# Side-chain changes in a minibinder against a DUF2577 domain-containing protein

The target was a DUF2577 domain-containing protein from Bacillaceae.

Target sequence: MSDTKIIELKDVINGWAGNQISIRKEETGDIDQIRISLQKATFEQRDAEDEYLGDHILFLHGTAYAAEEGTSVELPAITYEIPIDGITDIRLDSDIVSFETSRAQYVVNKN

Starting binder sequence: SEEERVEAELAKTKRNIRLMKELIERRKKDPKYAGQKGRGLYRALFLLKVYKIELEEELERVRKKNAQ

The predicted pose of the binder on its target:
Amino acid sequence: MSDTKIIELKDVINGWAGNQISIRKEETGDIDQIRISLQKATFEQRDAEDEYLGDHILFLHGTAYAAEEGTSVELPAITYEIPIDGITDIRLDSDIVSFETSRAQYVVNKN
Amino acid sequence: SEEERVEAELAKTKRNIRLMKELIERRKKDPKYAGQKGRGLYRALFLLKVYKIELEEELERVRKKNAQ
Repeated sequence: MSDTKIIELKDVINGWAGNQISIRKEETGDIDQIRISLQKATFEQRDAEDEYLGDHILFLHGTAYAAEEGTSVELPAITYEIPIDGITDIRLDSDIVSFETSRAQYVVNKN
Repeated sequence: SEEERVEAELAKTKRNIRLMKELIERRKKDPKYAGQKGRGLYRALFLLKVYKIELEEELERVRKKNAQ
């Protein structure tokens, strides 16, 4: 059933296109936060993948910013990649989604 | 002009590199983030530095073209 929930996840985030979103990624010993002026969200399944990214990737397209309180730095990247192999605990709400992957806990919210 | 556009992007990128270095230094000193590696911030700085090099090379190419 994860494919249905993954499509719902993509559709909820894609519905935030035209808005800024925030992404919080938590790994053991590391928290990463970025913002994206979101243009669209896409889901791709890749052939013959390198081992690091896996086979299933959620792409968030738009201008990315490294941000923390009082400071925002525009990045030259126009996509943010979330490897979603092993995704679990998908929780969907109107302005916030959360999920766990094999590598990290993610919270993505509409600003 | 093409040269002016590349110059502006290079200036913005240099400014963003300075800001990233400042943000990294502030996070190192902030007890809220004690023990955290900050790998996302260092990756962002790396991407900006690579982009700066690409822009410098592009600017050189544009200037050579314009000097003919």

All structures and binding effects described here were predicted by computation, not measured.

## Trial 1: N16->L/L23->Y/Y51->M

The N16->L/L23->Y/Y51->M variant ranked far lower than the starting design, which remained the baseline. In binder helix 1, N16 had touched target V73 and hydrogen-bonded to the E74 backbone, while L23 lay against target E68 and T71. Y51, in helix 2, had rested on target P76. Leucine cannot form asparagine's side-chain hydrogen bond, a possible cost, but the variant could not be placed reliably.

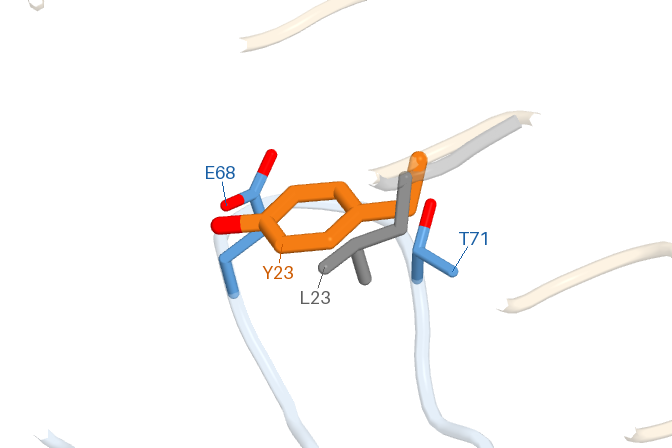
L23->Y overlaid on the earlier pose, with the old side chain gray, the new one orange, and target E68 and T71 blue. In every panel, a dashed line is a polar contact in that particular model; a bond that most other predictions lack is treated as absent in the text.

## Trial 2: L23->M/A44->M/Y51->H

With L23->M/A44->M/Y51->H, the design was predicted to bind better and became the baseline. Binder M23 kept target E68 and T71 and added A66, which binder M20 relinquished. In helix 2, M44 reached target I34 as well as L75, and H51 stayed against target P76. In the binder's loop, Y33 gained a hydrogen bond to target Q33, and Q36 engaged target G29 and the D30 backbone. The long, flexible methionines may have filled space better, though no change was tested alone.

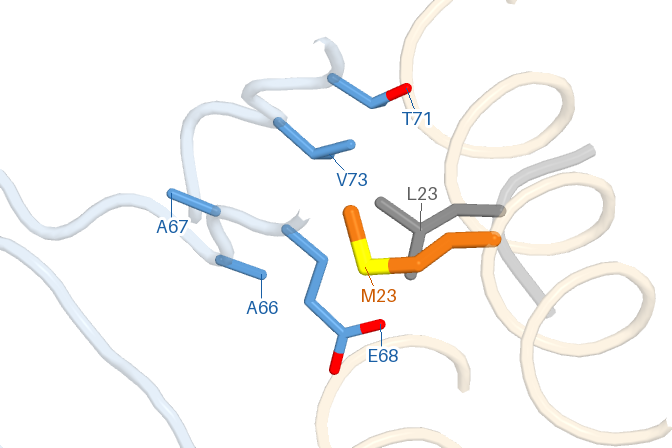
L23->M beside target A66, E68 and T71.

## Trial 3: Q36->R/G38->N/G40->H

The calculation strongly disfavored Q36->R/G38->N/G40->H. Binder Q36 had hydrogen-bonded to the backbone of target D30 and I31. G38 in the loop and G40 near the start of helix 2 had both bonded to target D30 through their own backbones. Glycine permits close approach and unusual turns, which larger residues may have obstructed, but no dependable pose emerged to confirm this.

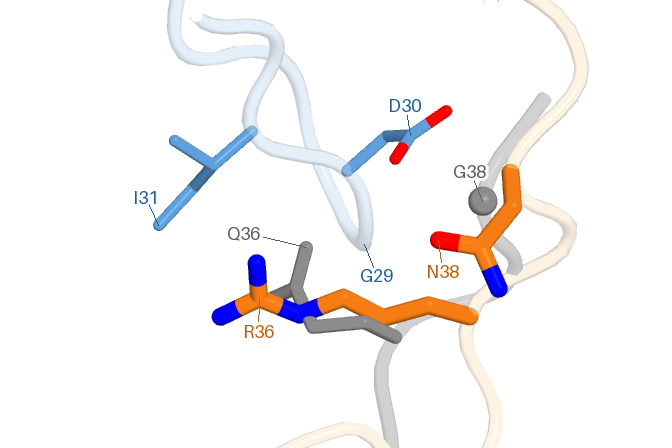
Q36->R and G38->N near target G29, D30 and I31.

## Trial 4: M23->I/G40->L/L41->R

M23->I/G40->L/L41->R was predicted to be very damaging. Binder M23 had spanned target A66, E68 and T71, whereas L41 in helix 2 had only grazed target D32 and E68. The new contacts could not be determined. Shorter, branched isoleucine may have lacked methionine's reach, or leucine at position 40 may have crowded the backbone hydrogen bond to target D30.

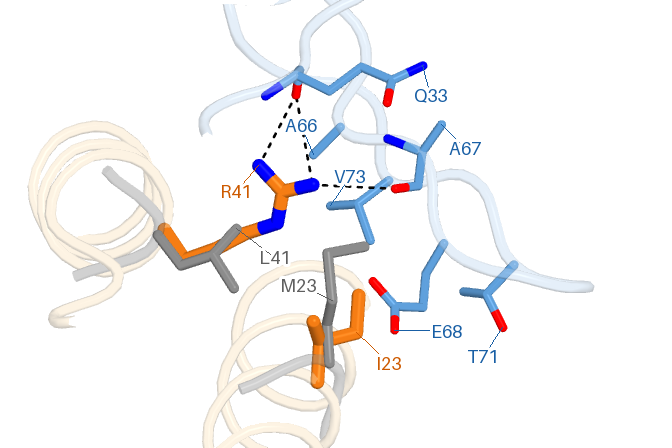
M23->I and L41->R with target Q33, A66, E68 and T71.

## Trial 5: L47->I/L48->Y

The helix 2 pair L47->I/L48->Y was predicted to bind much worse. Binder L48 had sat against target P76, which L47 only brushed. Tyrosine is larger and more polar than leucine and may have fitted poorly beside the proline ring, while isoleucine is less suited to a helix. With the variant's placement uncertain, neither explanation could be singled out.

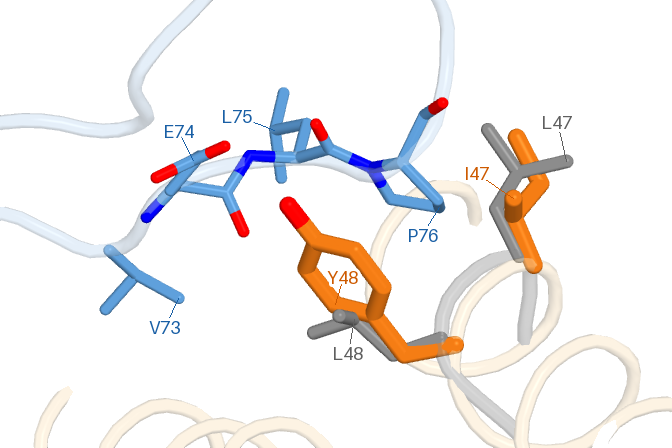
L47->I and L48->Y overlaid on the earlier pose, near target L75 and P76.

## Trial 6: K37->E/G38->P

The modelled interface improved with the loop changes K37->E/G38->P, and both were carried forward. The backbones of binder K37 and G38 had hydrogen-bonded to target G29 and D30 respectively, yet their replacements made only glancing contact. Binder Q36 also lost its hydrogen bonds to the target backbone. In exchange, R27 in helix 1 gained a salt bridge to target D30. That pairing, or a loop stiffened by proline, may have outweighed the losses.

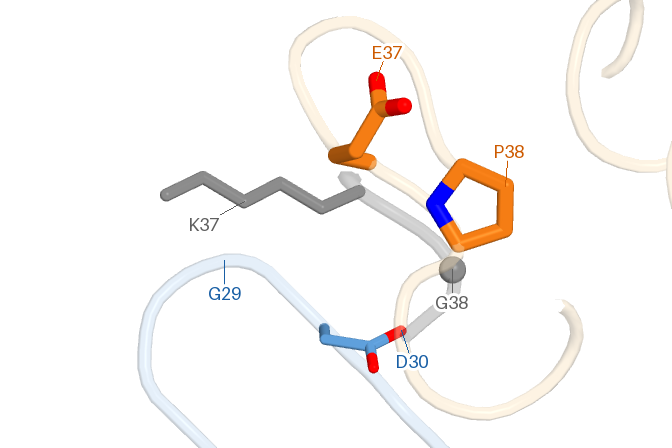
K37->E and G38->P beside target G29 and D30.

## Trial 7: D30->N/E60->A/K64->A

The binder changes D30->N/E60->A/K64->A were predicted to be tolerated, ranking about level with the baseline, and were not kept. Position 30 in the loop and positions 60 and 64 in helix 2 had no persistent target contact before or after, which probably explains why their charges were dispensable. Binder R27 newly leaned on target E68 without evident benefit.

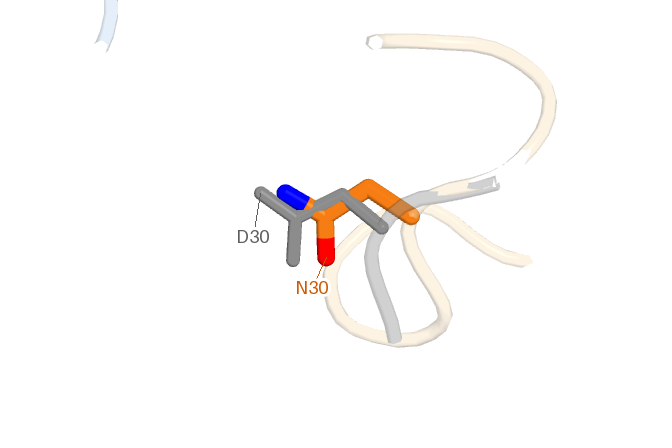
Binder D30->N, with no target residue near enough to draw.

## Trial 8: L19->M/A67->N

L19->M/A67->N left the ranking essentially unchanged, so the baseline stood. In helix 1, L19 had skimmed target S72 and V73, and the longer methionine settled against V73. Binder position 67, at the end of helix 2, stayed out of the interface. Closer nonpolar contact brought no clear advantage in this combination.

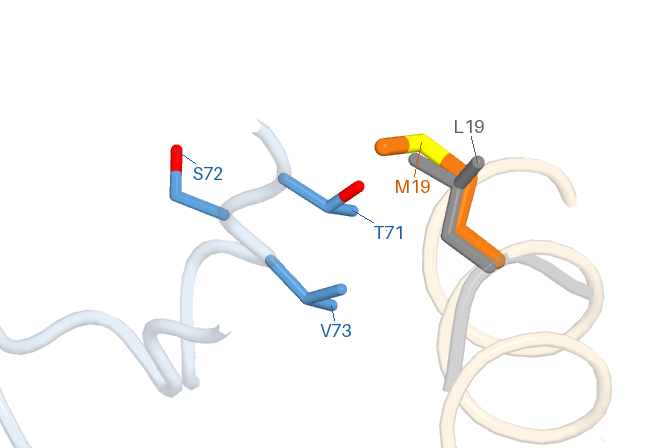
L19->M beside target T71, S72 and V73.

## Trial 9: R26->E/R39->Y

The design carrying R26->E/R39->Y ranked lower. In helix 1, R26 had hydrogen-bonded to target T71, but glutamate found no lasting partner. At the start of helix 2, R39 had bonded to the target T28 backbone and held target D30 through packing and a backbone hydrogen bond, whereas tyrosine scarcely reached D30. Binder R27 also lost its salt bridge to that aspartate. Removing long, positively charged donors probably suited this acidic surface poorly.

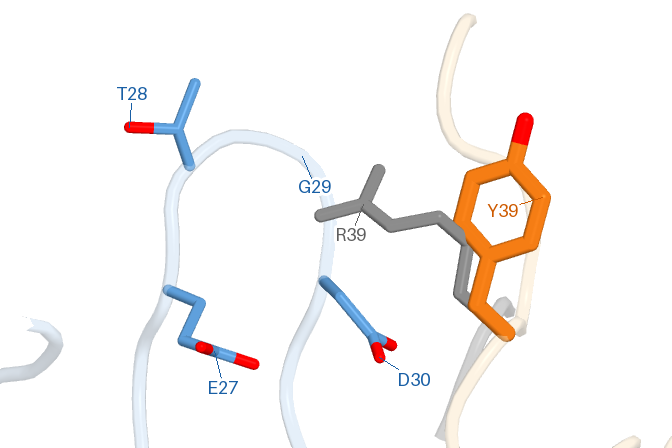
R39->Y near target E27, T28 and D30.

## Trial 10: L19->M/D30->N/K64->A

The combination L19->M/D30->N/K64->A was favored by the calculation and became the baseline. Binder M19 again met target V73, binder N30 lightly touched target E69, and A64 remained outside the interface. Binder R27 gained packing against target E68, while M23 lost target T71. Removing a negative charge near target E69 may have complemented the added nonpolar contact. However, each change had already appeared in a neutral trial, and the contacts did not fully explain the difference.

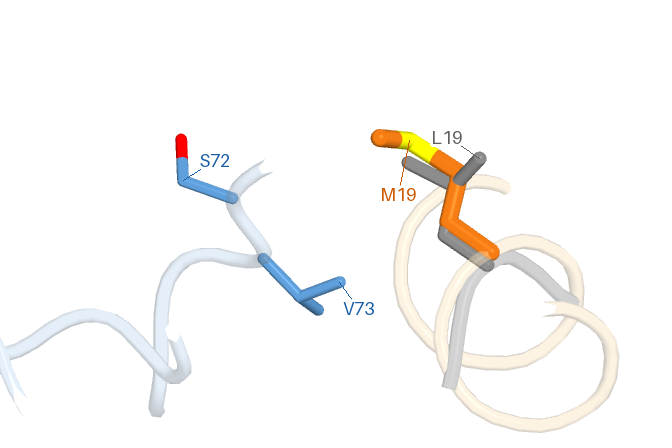
L19->M with target S72 and V73.

## Trial 11: R26->Y/P38->A/R39->K

Predicted binding was far worse after R26->Y/P38->A/R39->K. The binder's arginines had supplied hydrogen bonds to target T71 and the T28 backbone, while P38 lay at the edge of target D30. No trustworthy arrangement was found for the variant. Lysine preserved the charge at position 39 but perhaps not arginine's reach and bonding geometry, although either of the other changes could have been responsible.

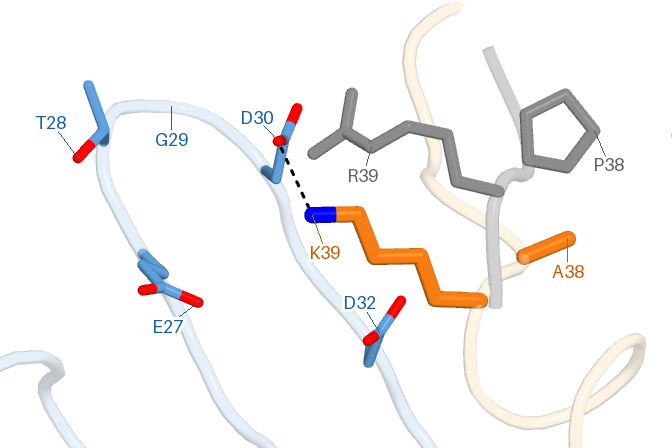
P38->A and R39->K near target E27, T28, D30 and D32.

## Trial 12: M20->R/N30->K/L47->I

M20->R/N30->K/L47->I ranked far below the baseline. In helix 1, M20 had covered target V73, while binder N30 and L47 had marginal contacts with target E69 and P76 respectively. The variant's contacts were unresolved, but a charged arginine against valine would plausibly be costly, even on an acidic target. L47->I, shared with trial 5, also remained a suspect.

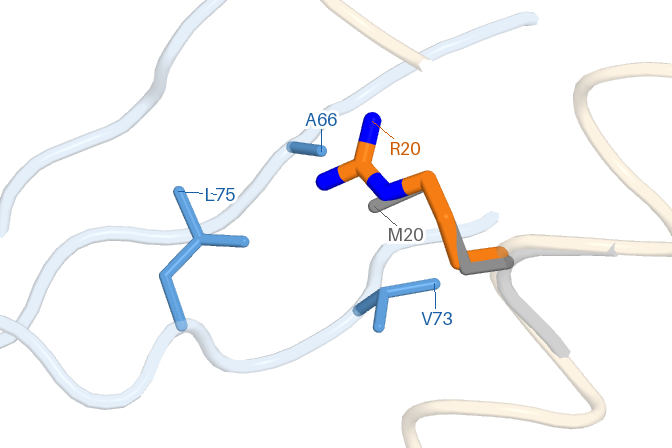
M20->R overlaid on the earlier pose, near target A66, V73 and L75.

## Trial 13: K12->Y/M20->Y/M44->G

The modelled interface deteriorated sharply with K12->Y/M20->Y/M44->G. K12 in helix 1 had formed a salt bridge with target E74, M20 had touched target V73, and M44 had lain across target D32, I34 and L75. Although no reliable complex was obtained, each change carried a plausible cost: a lost charge pair at 12, a bulky ring at 20, and lost packing with a less stable helix at 44.

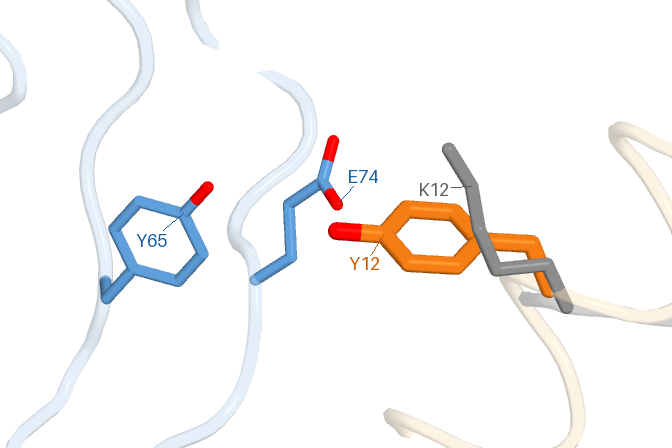
K12->Y overlaid on the earlier pose, beside target Y65 and E74.

## Trial 14: N16->H/Q36->L

N16->H/Q36->L was disfavored by the calculation. Binder H16 lay against target V73 and E74 but lacked asparagine's hydrogen bond to the E74 backbone. In the loop, L36 kept glutamine's contact with target G29 and added I31, and binder M23 reached target S72. The extra packing may have been too little to compensate for a well-placed hydrogen bond, though the changes were not separated.

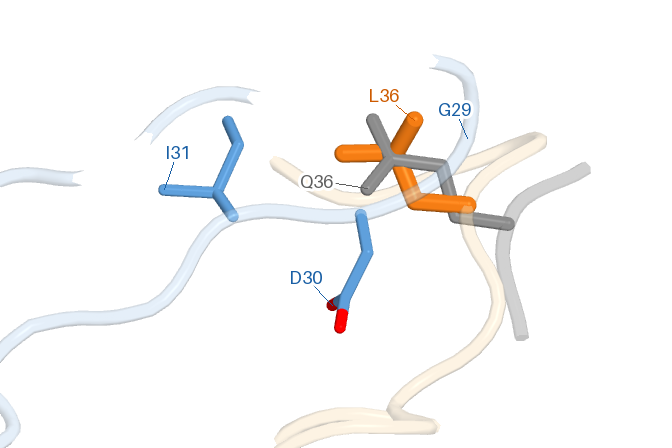
Q36->L beside target G29, D30 and I31.

## Trial 15: K12->E/E37->L/L47->V

With K12->E/E37->L/L47->V, the design was predicted to bind far worse. Binder E37 had been peripheral to target G29 and D30, as had L47 to target P76, but K12 had paired with target E74. Reversing that charge probably turned attraction into repulsion. The pose was too uncertain to verify this or to exclude the other changes.

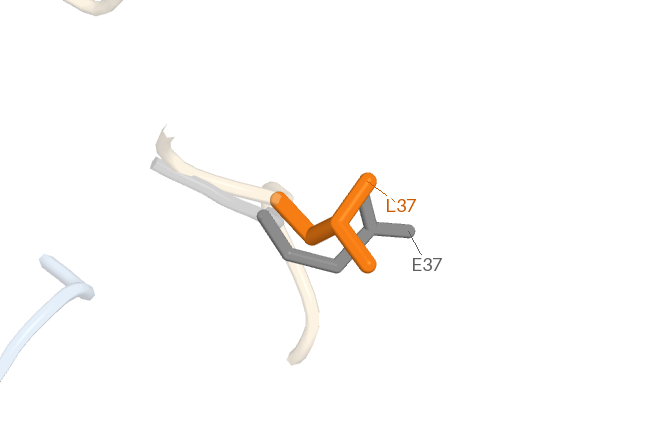
E37->L overlaid on the earlier pose, with no target residue near enough to draw.

## Trial 16: Q36->Y/P38->G/L41->K

Q36->Y/P38->G/L41->K was predicted to be damaging. Binder Y36 extended from target G29 to D30 and I31, and G38 recovered its backbone hydrogen bond to target D30. Where leucine had made little contact, K41 formed a salt bridge with target D32 and bonded to the Q33 backbone. Binder M20 and M23 regained target A66 and T71 respectively.

Against these gains, binder R27 traded its salt bridge with target E68 for one with D32, Y33 lost its bond to target Q33, and M44 left target D32. The new contacts may have displaced more useful ones, or losing proline may have loosened the loop.

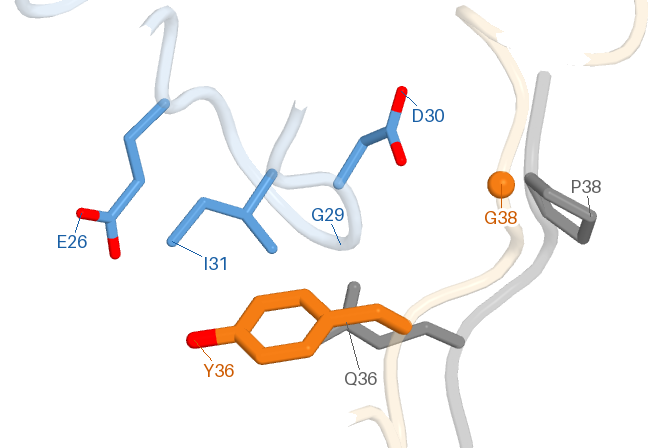
Q36->Y and P38->G near target G29, D30 and I31.

## Trial 17: N16->H/P38->K/G40->I

The calculation ranked N16->H/P38->K/G40->I much lower. Binder N16 and G40 had hydrogen-bonded to target E74 and D30 respectively, with P38 just touching the latter. The variant had no well-defined placement. Histidine had already failed to preserve the bond at 16, lysine removed proline's constraint, and isoleucine may have blocked the close approach to target D30.

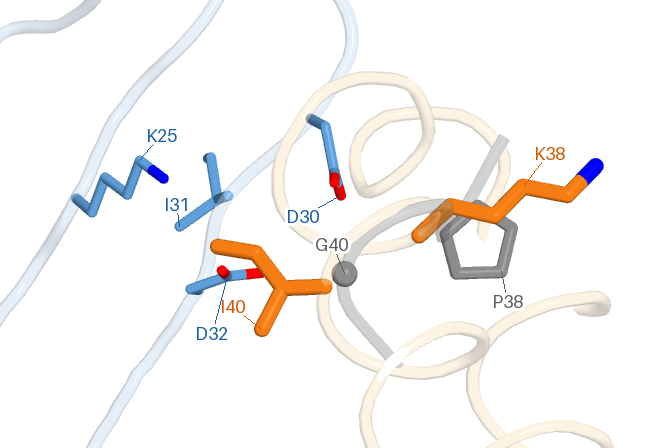
P38->K and G40->I overlaid on the earlier pose, near target K25, D30, I31 and D32.

## The resulting design

The best design came from trial 10 and carried L19->M/L23->M/D30->N/K37->E/G38->P/A44->M/Y51->H/K64->A. It ranked far higher than the start, and its interface was predicted with confidence.

Final binder sequence: SEEERVEAELAKTKRNIRMMKEMIERRKKNPKYAGQEPRGLYRMLFLLKVHKIELEEELERVRAKNAQ

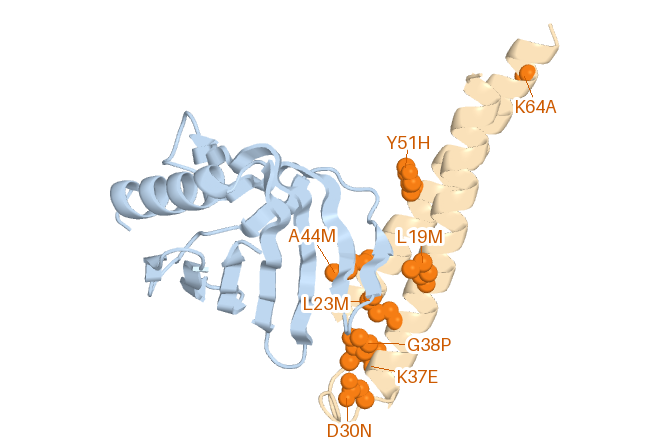
The final complex, with the target pale blue, the binder pale orange, and side chains that differ from the start as orange spheres.

## What this target wants from a binder

The predictions favored flexible nonpolar side chains over the target's hydrophobic patches: binder M19 and M20 on target V73, M23 on target A66, and M44 on target I34 and L75. Binder L48 and H51 covered target P76.

They also favored positive charges and hydrogen-bond donors around that core. Binder K12 paired with target E74, R27 with target D30 and E68, and R43 with target D32, despite lying near target K25. Binder N16 and R39 bonded to the target backbone at E74 and T28, while R26 and Y33 bonded to target T71 and Q33. Beside target D30, the preferred binder had proline at 38 and glycine at 40.

Variants that replaced binder K12, N16, M20, R26, Q36, R39, G40, L41, L47 or L48 were all disfavored, although these changes always came in groups, so individual blame remained uncertain. The predictions argued against bulk at position 40, charge against the nonpolar patches, and extra contacts that displaced the final design's hydrogen bonds and salt bridges.